The target is the outer membrane chaperone Skp.

Target sequence: MTTIHRVLAATTLLASLCACSTAPQSSIGLIDTNRISSNWPKFQNYENQLSADAQAIDRSTKSPREKDAAHAALQRRFQEAQAELSNDVSTAAKQVAADKHLTYIFTRQYVGYGGVDITADVEKILQIQEKPSPTP

Starting binder sequence: NPERLQIVPIVPAKDVSQKQLAKAAYAFYAKNGKPEYKKIVEDFKKDVEEAEKFEGEEAEKEYKKAAERFKEKLMEAQQ

Co-folded model of the target and the binder:
């Protein structure tokens, strides 16, 4: 009784851990989010607009209280832009994942090896054209 | 300057729990991550182990928090 329970519990635990913690390399997609953001006009337009608005607040003759309110409003706009851009990428990435039978999508720039790079596939859906890298 | 405008990229493809996502992320980055992020991956492991002490919906919230902290630390280290 006790020996059978220990074997069954160990077998169940090992099978559960393998199923939860082990994913084949072919089921993990990688996205280089820096490459996407640096080539994506929509991202760059938001970044430029938010940066320009932050600078305009700082240079204005508004009172400190009015500047604080303006920065709070700008922070909300920042969060909304980030959510929209992240949703665009996530939606495209999930479409690629369905097409390629991927289970997880992780960020490529922190990875040394492994996984399936889907950055170009995501860029194609988002109609992002990569700019040539400048050479020194 | 909106330095914090970033794309948040750890996405489950389909029908996986926060536990499955966090454990898969840990397992993958522990094996395949660049060496300079090894400390961040070890801290993530501790957060996953702490989340395991909870059950049900509370555990899901803790796994989600672990994954979000992991992403934040990776992005900070890239600065």
């Amino acid at each position: 009784m006790t020996t059978i329970h220990r074997v069954l519990a160990a077998t169940t635990l090992l099978a559960s851990l393998c199923a939860c913690s082990t994913a084949p390399q072919s089921s993990i997609g990688l996205i280089d989010t820096n490459r996407i953001s640096s080539n994506w006009p929509k991202f760059q337009n938001y970044e430029n607009q938010l940066s320009a608005d932050a600078q305009a607040i700082d240079r204005s003759t508004k009172s400190p209280r009015e500047k604080d309110a303006a920065h709070a409003a700008l922070q909300r706009r920042f969060q909304e832009a980030q959510a929209e851009l992240s949703n665009d990428v996530s939606t495209a990435a999930k479409q690629v994942a369905a097409d390629k039978h991927l289970t997880y999508i992780f960020t490529r720039q922190y990875v040394g090896y492994g996984g399936v790079d889907i950055t170009a596939d995501v860029e194609k859906i988002l109609q992002i054209q990569e700019k040539p890298s400048p050479t020194p | 300057n909106p330095e914090r405008l970033q794309i948040v990229p750890i996405v489950p493809a389909k029908d996986v729990s926060q536990k499955q996502l966090a454990k898969a992320a840990y397992a993958f980055y522990a094996k395949n991550g660049k060496p300079e992020y090894k400390k961040i991956v070890e801290d993530f492991k501790k957060d996953v182990e702490e989340a395991e002490k909870f059950e049900g919906e509370e555990a899901e919230k803790e796994y989600k928090k672990a994954a979000e902290r992991f992403k934040e630390k990776l992005m900070e280290a890239q600065q």

Every structure and every statement about binding here comes from prediction, and none from measurement.

The first step makes two mutations in the starting binder, L5F and A24P. L5, in the N-terminal loop, lies against the target's F43, Y46, E47, F78 and Q82, while A24, in helix 1, rests on Skp's Y104. Predicted binding is far weaker, and the binder can no longer be placed reliably. A proline within a helix is the natural suspect, although the larger ring at position 5 could also be responsible.

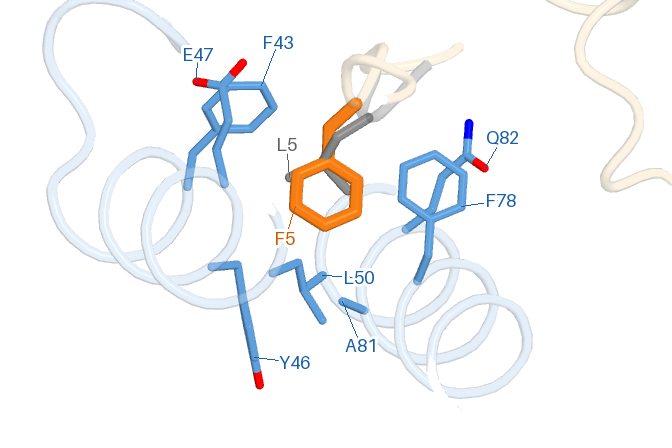
L5F beside Skp's F43, Y46, E47 and F78, with the old side chain gray, the new one orange and target residues blue. In every panel, a dashed line is a polar contact in that particular model; the text goes by what most predictions agree on, which may be fewer bonds.

With the starting design still the current lead, the next step combines A13P and Q20Y. The binder's A13 touches Skp's T103 and shares a main-chain hydrogen bond with it; Q20, in helix 1, only grazes the target's Y104. Computed binding drops sharply, leaving no trustworthy model of the complex. Proline has no amide hydrogen and may upset the backbone pairing, but the tyrosine is not tested separately.

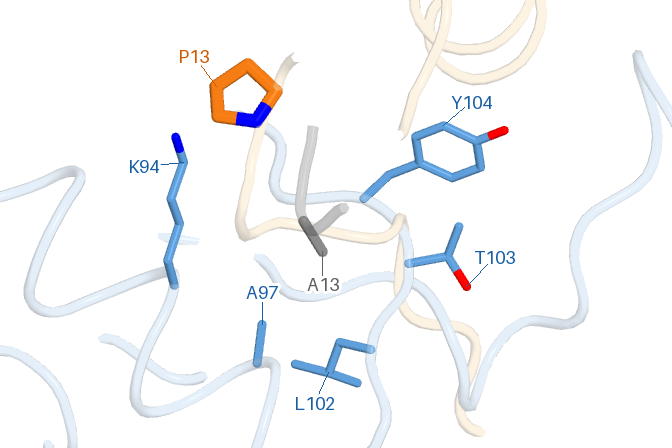
A13P laid onto the earlier pose, near Skp's L102, T103 and Y104.

R4L and I7L both alter the binder's N-terminal loop. R4 brushes the target's F78 and Q82, whereas I7 nestles among T33, I36, S37, W40, F43 and V89. Predicted binding is about the same, so neither is kept. L4 lies across a broad Skp surface including F43, Y46, L50, F78 and L85, and L7 meets I31, T33, S86 and V89. The binder's L5 loses E47 and F78, so the loop may simply be trading one set of contacts for another.

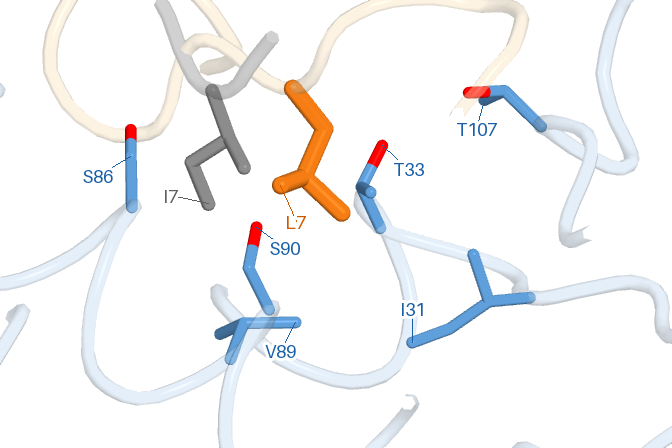
I7L near Skp's I31, T33, S86 and V89, with the old binder laid onto the new pose.

A13G removes the methyl group from the binder residue that pairs with Skp's T103, just past strand 1. The result is a far poorer predicted binder. The pose shifts, leaving G13 loosely near the target's T33, N34, S37 and F43, and the binder's L5 gives up Y46, E47 and F78. Glycine can make the same hydrogen bond in principle, so alanine probably matters for its packing and its more restrained backbone.

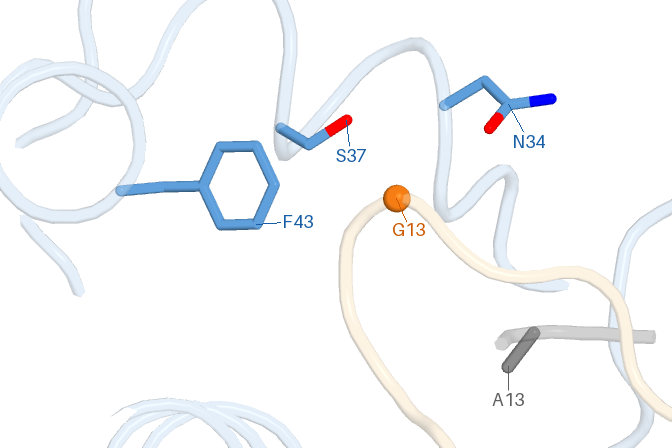
A13G with Skp's N34, S37 and F43, the old binder superimposed on the new pose.

Next, I7Q puts an amide where the binder's isoleucine contacts a largely hydrophobic Skp patch including I36, W40, F43 and V89. Computed binding hardly moves, and the current lead stays. Q7 makes only a glancing contact with the target's S86, and L5 loses some packing, while the binder's V8 picks up Skp's V89. However well seated I7 looks, the loop apparently can rearrange and do without it.

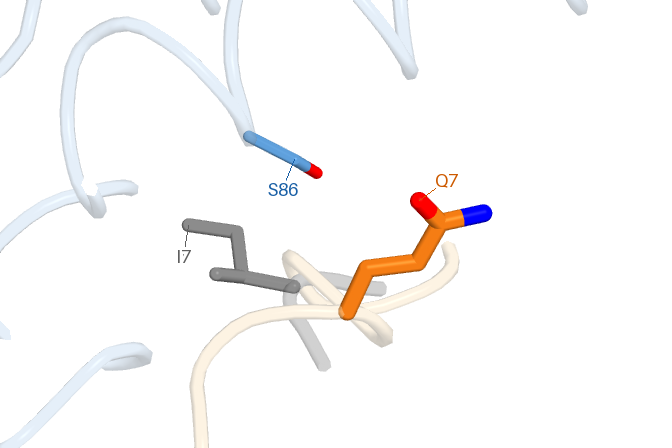
I7Q beside Skp's S86, with the old binder laid onto the new pose.

In strand 1, I10Q replaces an isoleucine that leans on the target's F106. This is expected neither to help nor to hurt, and it is set aside. Q10 makes a backbone hydrogen bond to Skp's S90 in place of that packing, and the binder's P9 slips off T107. The strand may depend more on its main chain here than on a hydrophobic side chain.

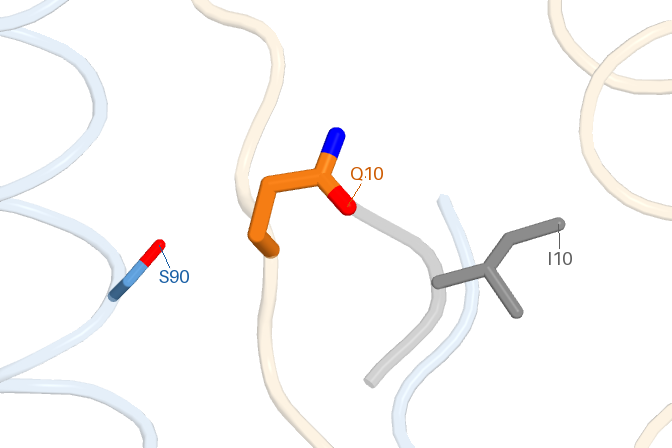
I10Q and Skp's S90, with the old binder overlaid on the new pose.

The following step pairs V11K with L74Y. The binder's V11 is hydrogen-bonded, strand to strand, with Skp's I105, and L74 in helix 3 touches the target's Y110. Together they are predicted to destabilize the complex severely, and no dependable pose emerges. A charge beside I105 or crowding at Y110 could each be the cause, but there are no contacts to decide between them.

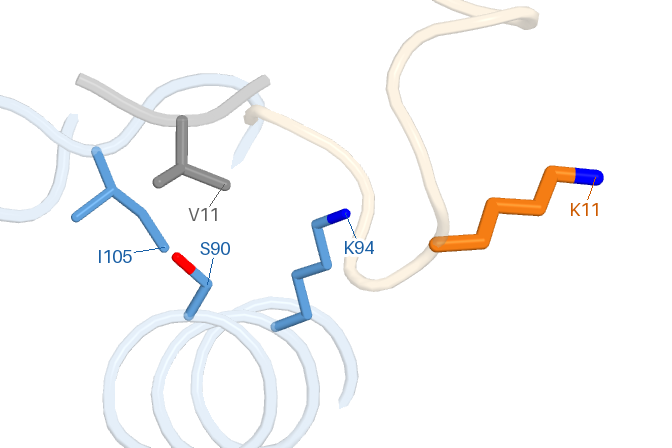
V11K laid onto the earlier pose, among Skp's S90, K94 and I105.

R4E reverses the charge of a binder loop residue that only skims the target's F78 and Q82. Predicted binding is essentially unchanged, and the starting design remains the current lead. E4 ends up near the like charge of Skp's E47, while the binder's F28 and N32 gain contacts with the target's Q25. Any repulsion seems to be mild or offset by those gains.

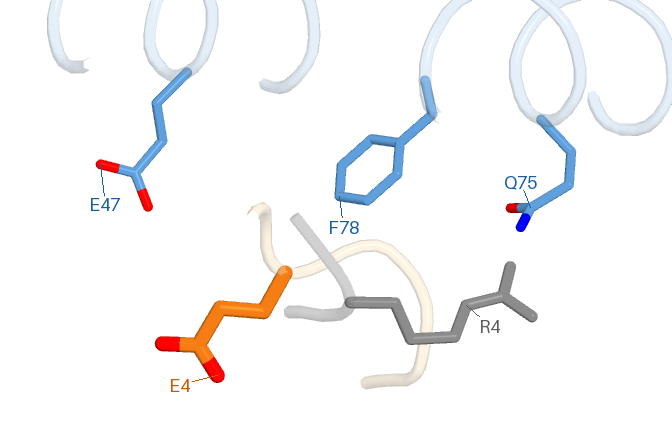
R4E near Skp's E47, Q75 and F78.

P12R and A25L come next. P12, in the binder's strand, is at the edge of contact with Skp's K94 and T103, and A25, in helix 1, sits against the target's F106. Computed binding goes up, and the double mutant becomes the current lead. The contacts do not explain why: both new residues keep the same neighbors, and the binder's N32 even loses a main-chain hydrogen bond to Skp's Y113. Freeing the strand of a proline might help, but this step cannot assign the credit.

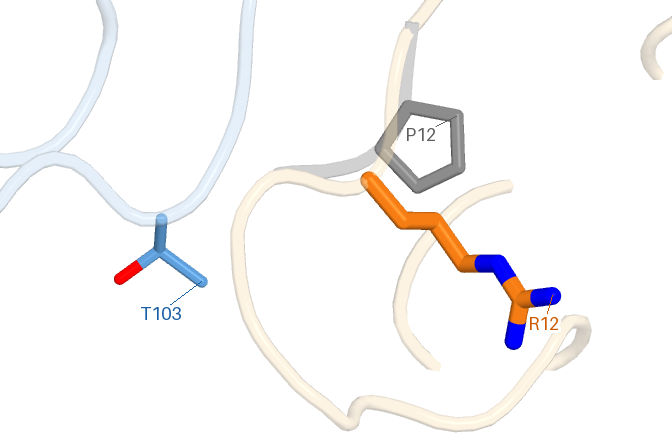
P12R next to Skp's T103.

On that background, P9L changes a strand 1 residue that touches the target's T33 and T107 and has a backbone hydrogen bond to the latter. Predicted binding is stronger, and the mutation is carried forward. L9 reaches Skp's I31, V89 and S90 and adds a hydrogen bond between its own main chain and that of T107. Leucine plausibly suits the site because it allows a more regular strand and offers a flexible aliphatic side chain to a mostly nonpolar surface.

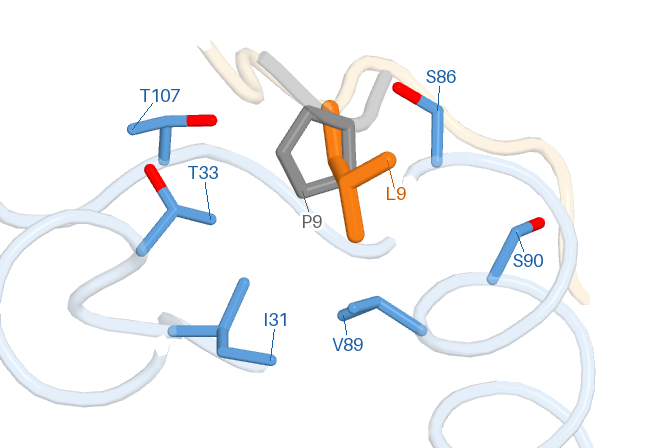
P9L among Skp's I31, T33, V89, S90 and T107.

N32L alters the end of the binder's helix 1, where the asparagine hydrogen-bonds to the target's Q25 and to the backbone of G112 and Y113, and also lies against Y113. The mutation is expected to hurt badly and is dropped. With no reliable pose to inspect, one can only infer that leucine, branched and wholly nonpolar, fits poorly against this Skp loop and its exposed polar groups.

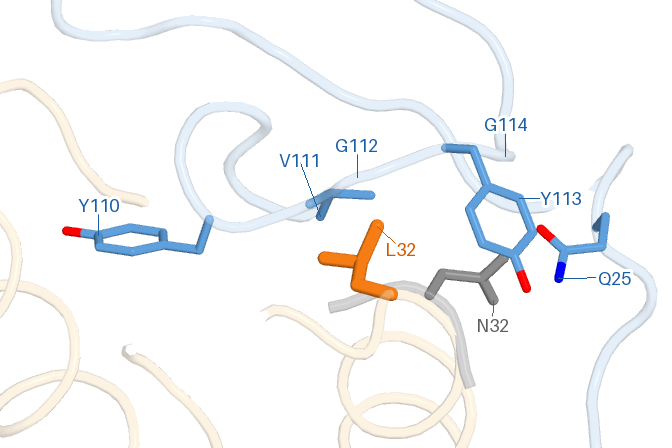
N32L laid onto the earlier pose, beside Skp's Q25, G112 and Y113.

About a turn back along the same helix, F28R replaces a ring surrounded by Skp's Q25, I28, L30, F106, V111, G114 and G115. Computed binding falls far below that of the current lead. R28 still touches the target's V111 and G114 and hydrogen-bonds to the backbone of Y113 and G114, but it abandons I28, L30 and F106. The new polar bonds appear to be a poor substitute for burying an aromatic ring in that hydrophobic cluster.

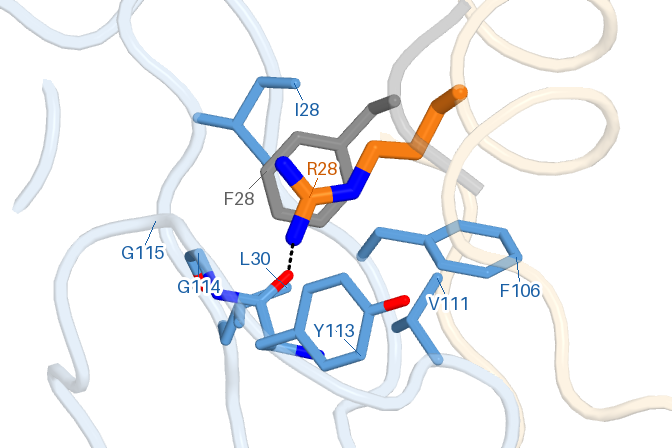
F28R with Skp's I28, L30, F106, V111, Y113 and G114.

I7M and L9Y are then made together. In the current lead, I7 contacts the target's T33, W40, F43, L85 and S86, and L9 contacts I31, V89 and S90. This variant is a poorer predicted binder and is not kept. M7 exchanges Skp's L85 and S86 for V89, while Y9 lies on I31, T33 and V89, keeps the bonds to T107 and adds one to the backbone of S86. The two side chains may be competing for room around T33 and V89, though neither can be blamed alone.

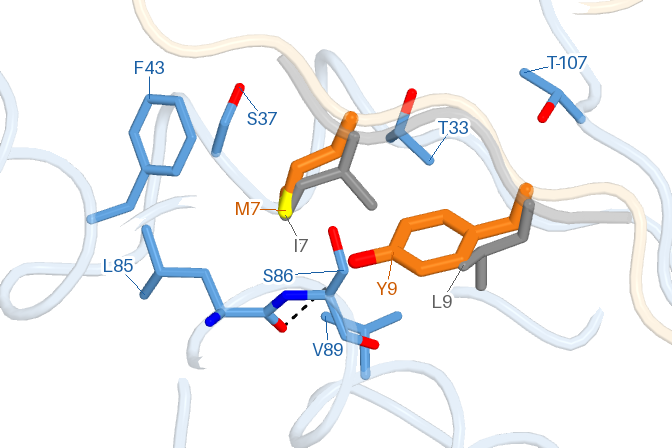
I7M and L9Y near Skp's T33, F43, S86, V89 and T107.

The next step makes E3Q and Y37F, both in binder loops. E3 hydrogen-bonds to Skp's Q75 and touches F78, and Y37 rests against the target's Y110. Predicted binding holds level, so the current lead stands. Both replacements reproduce the old contacts, which suggests that neither the charge at position 3 nor the hydroxyl at position 37 contributes much.

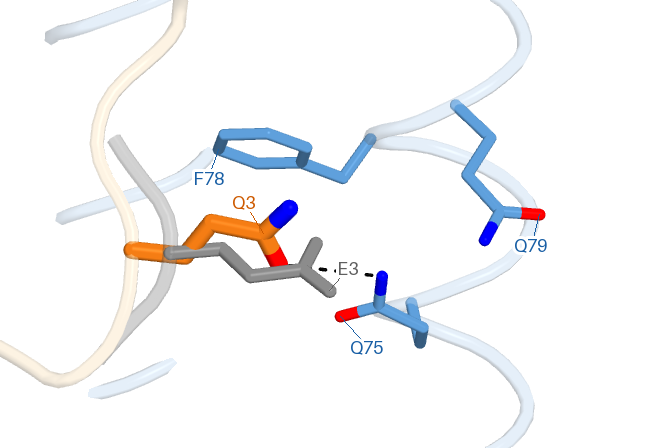
E3Q beside Skp's Q75, F78 and Q79.

L9M substitutes an unbranched side chain for the strand leucine that meets the target's I31, V89 and S90. There is no appreciable change in computed binding, and leucine is retained. M9 touches Skp's S86, V89 and S90 and preserves the backbone bonds to T107, although the binder's I10 comes off F106. Either flexible hydrophobic residue seems to serve.

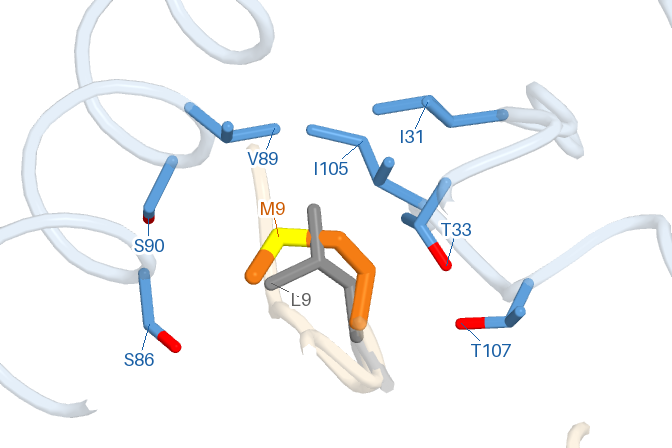
L9M among Skp's I31, S86, V89, S90 and T107.

L25A restores the original alanine in helix 1, where the leucine lies against the target's F106. This is predicted to stabilize the complex, giving a new current lead. A25 still touches F106, while the binder's L9 gains Skp's T33 and loses V89, S90 and its main-chain pairing with T107, so the contacts offer no clear explanation. A small residue may let the helix settle more comfortably. The result also hints that P12R drove the earlier joint gain, although it is never tested alone.

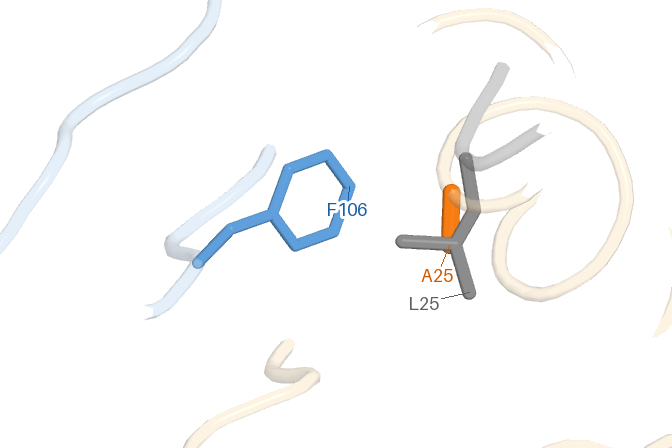
L25A against Skp's F106.

N32Y puts an aromatic residue at the end of helix 1, replacing the asparagine that bonds to the target's Q25, G112 and Y113. Predicted binding is comparable to that of the current lead, and the mutation is not adopted. Y32 lies against Skp's Q25 and Y113 and keeps the main-chain bond to G112. The asparagine side chain is therefore replaceable, perhaps because tyrosine's flat ring makes up for the lost hydrogen bonds in a way that leucine cannot.

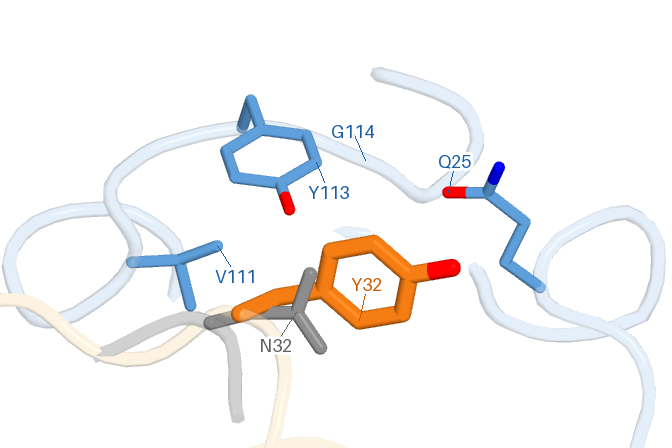
N32Y beside Skp's Q25, V111, Y113 and G114.

The best design overall is the one left by L25A. It differs from the start only by P9L and P12R, and its predicted binding is far stronger, with a confidently modelled interface.

Final binder sequence: NPERLQIVLIVRAKDVSQKQLAKAAYAFYAKNGKPEYKKIVEDFKKDVEEAEKFEGEEAEKEYKKAAERFKEKLMEAQQ

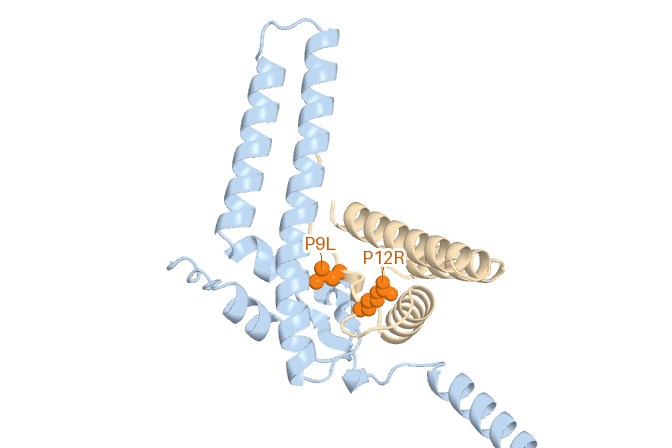
The final complex, with Skp pale blue, the binder pale orange and the side chains from P9L and P12R as orange spheres.

The predictions favor a binder that runs a short strand along Skp's T103 to T107, held by backbone hydrogen bonds from binder positions 9, 11 and 13. Position 9 does best with leucine or methionine, and position 13 prefers alanine to glycine. The best design also has arginine in place of proline at 12, though no specific contact accounts for it. On helix 1, the predictions favor F28 buried against the target's I28, L30, F106 and V111, a small alanine at 25 facing F106, and asparagine or tyrosine at 32 beside G112 and Y113.

Around this core, the binder's L5 covers the aromatic patch of Skp's F43, Y46 and F78, while its Y29, K34, Y37, L74 and Q78 surround the target's Y110; these roles rest mainly on modelled contacts. Binder positions 3, 4, 7 and 10 accept polar substitutions with little predicted effect. The single mutations to avoid are A13G, F28R and N32L. The predictions also disfavor L5F with A24P, A13P with Q20Y, V11K with L74Y and, less severely, I7M with L9Y, without showing which member of each pair is responsible.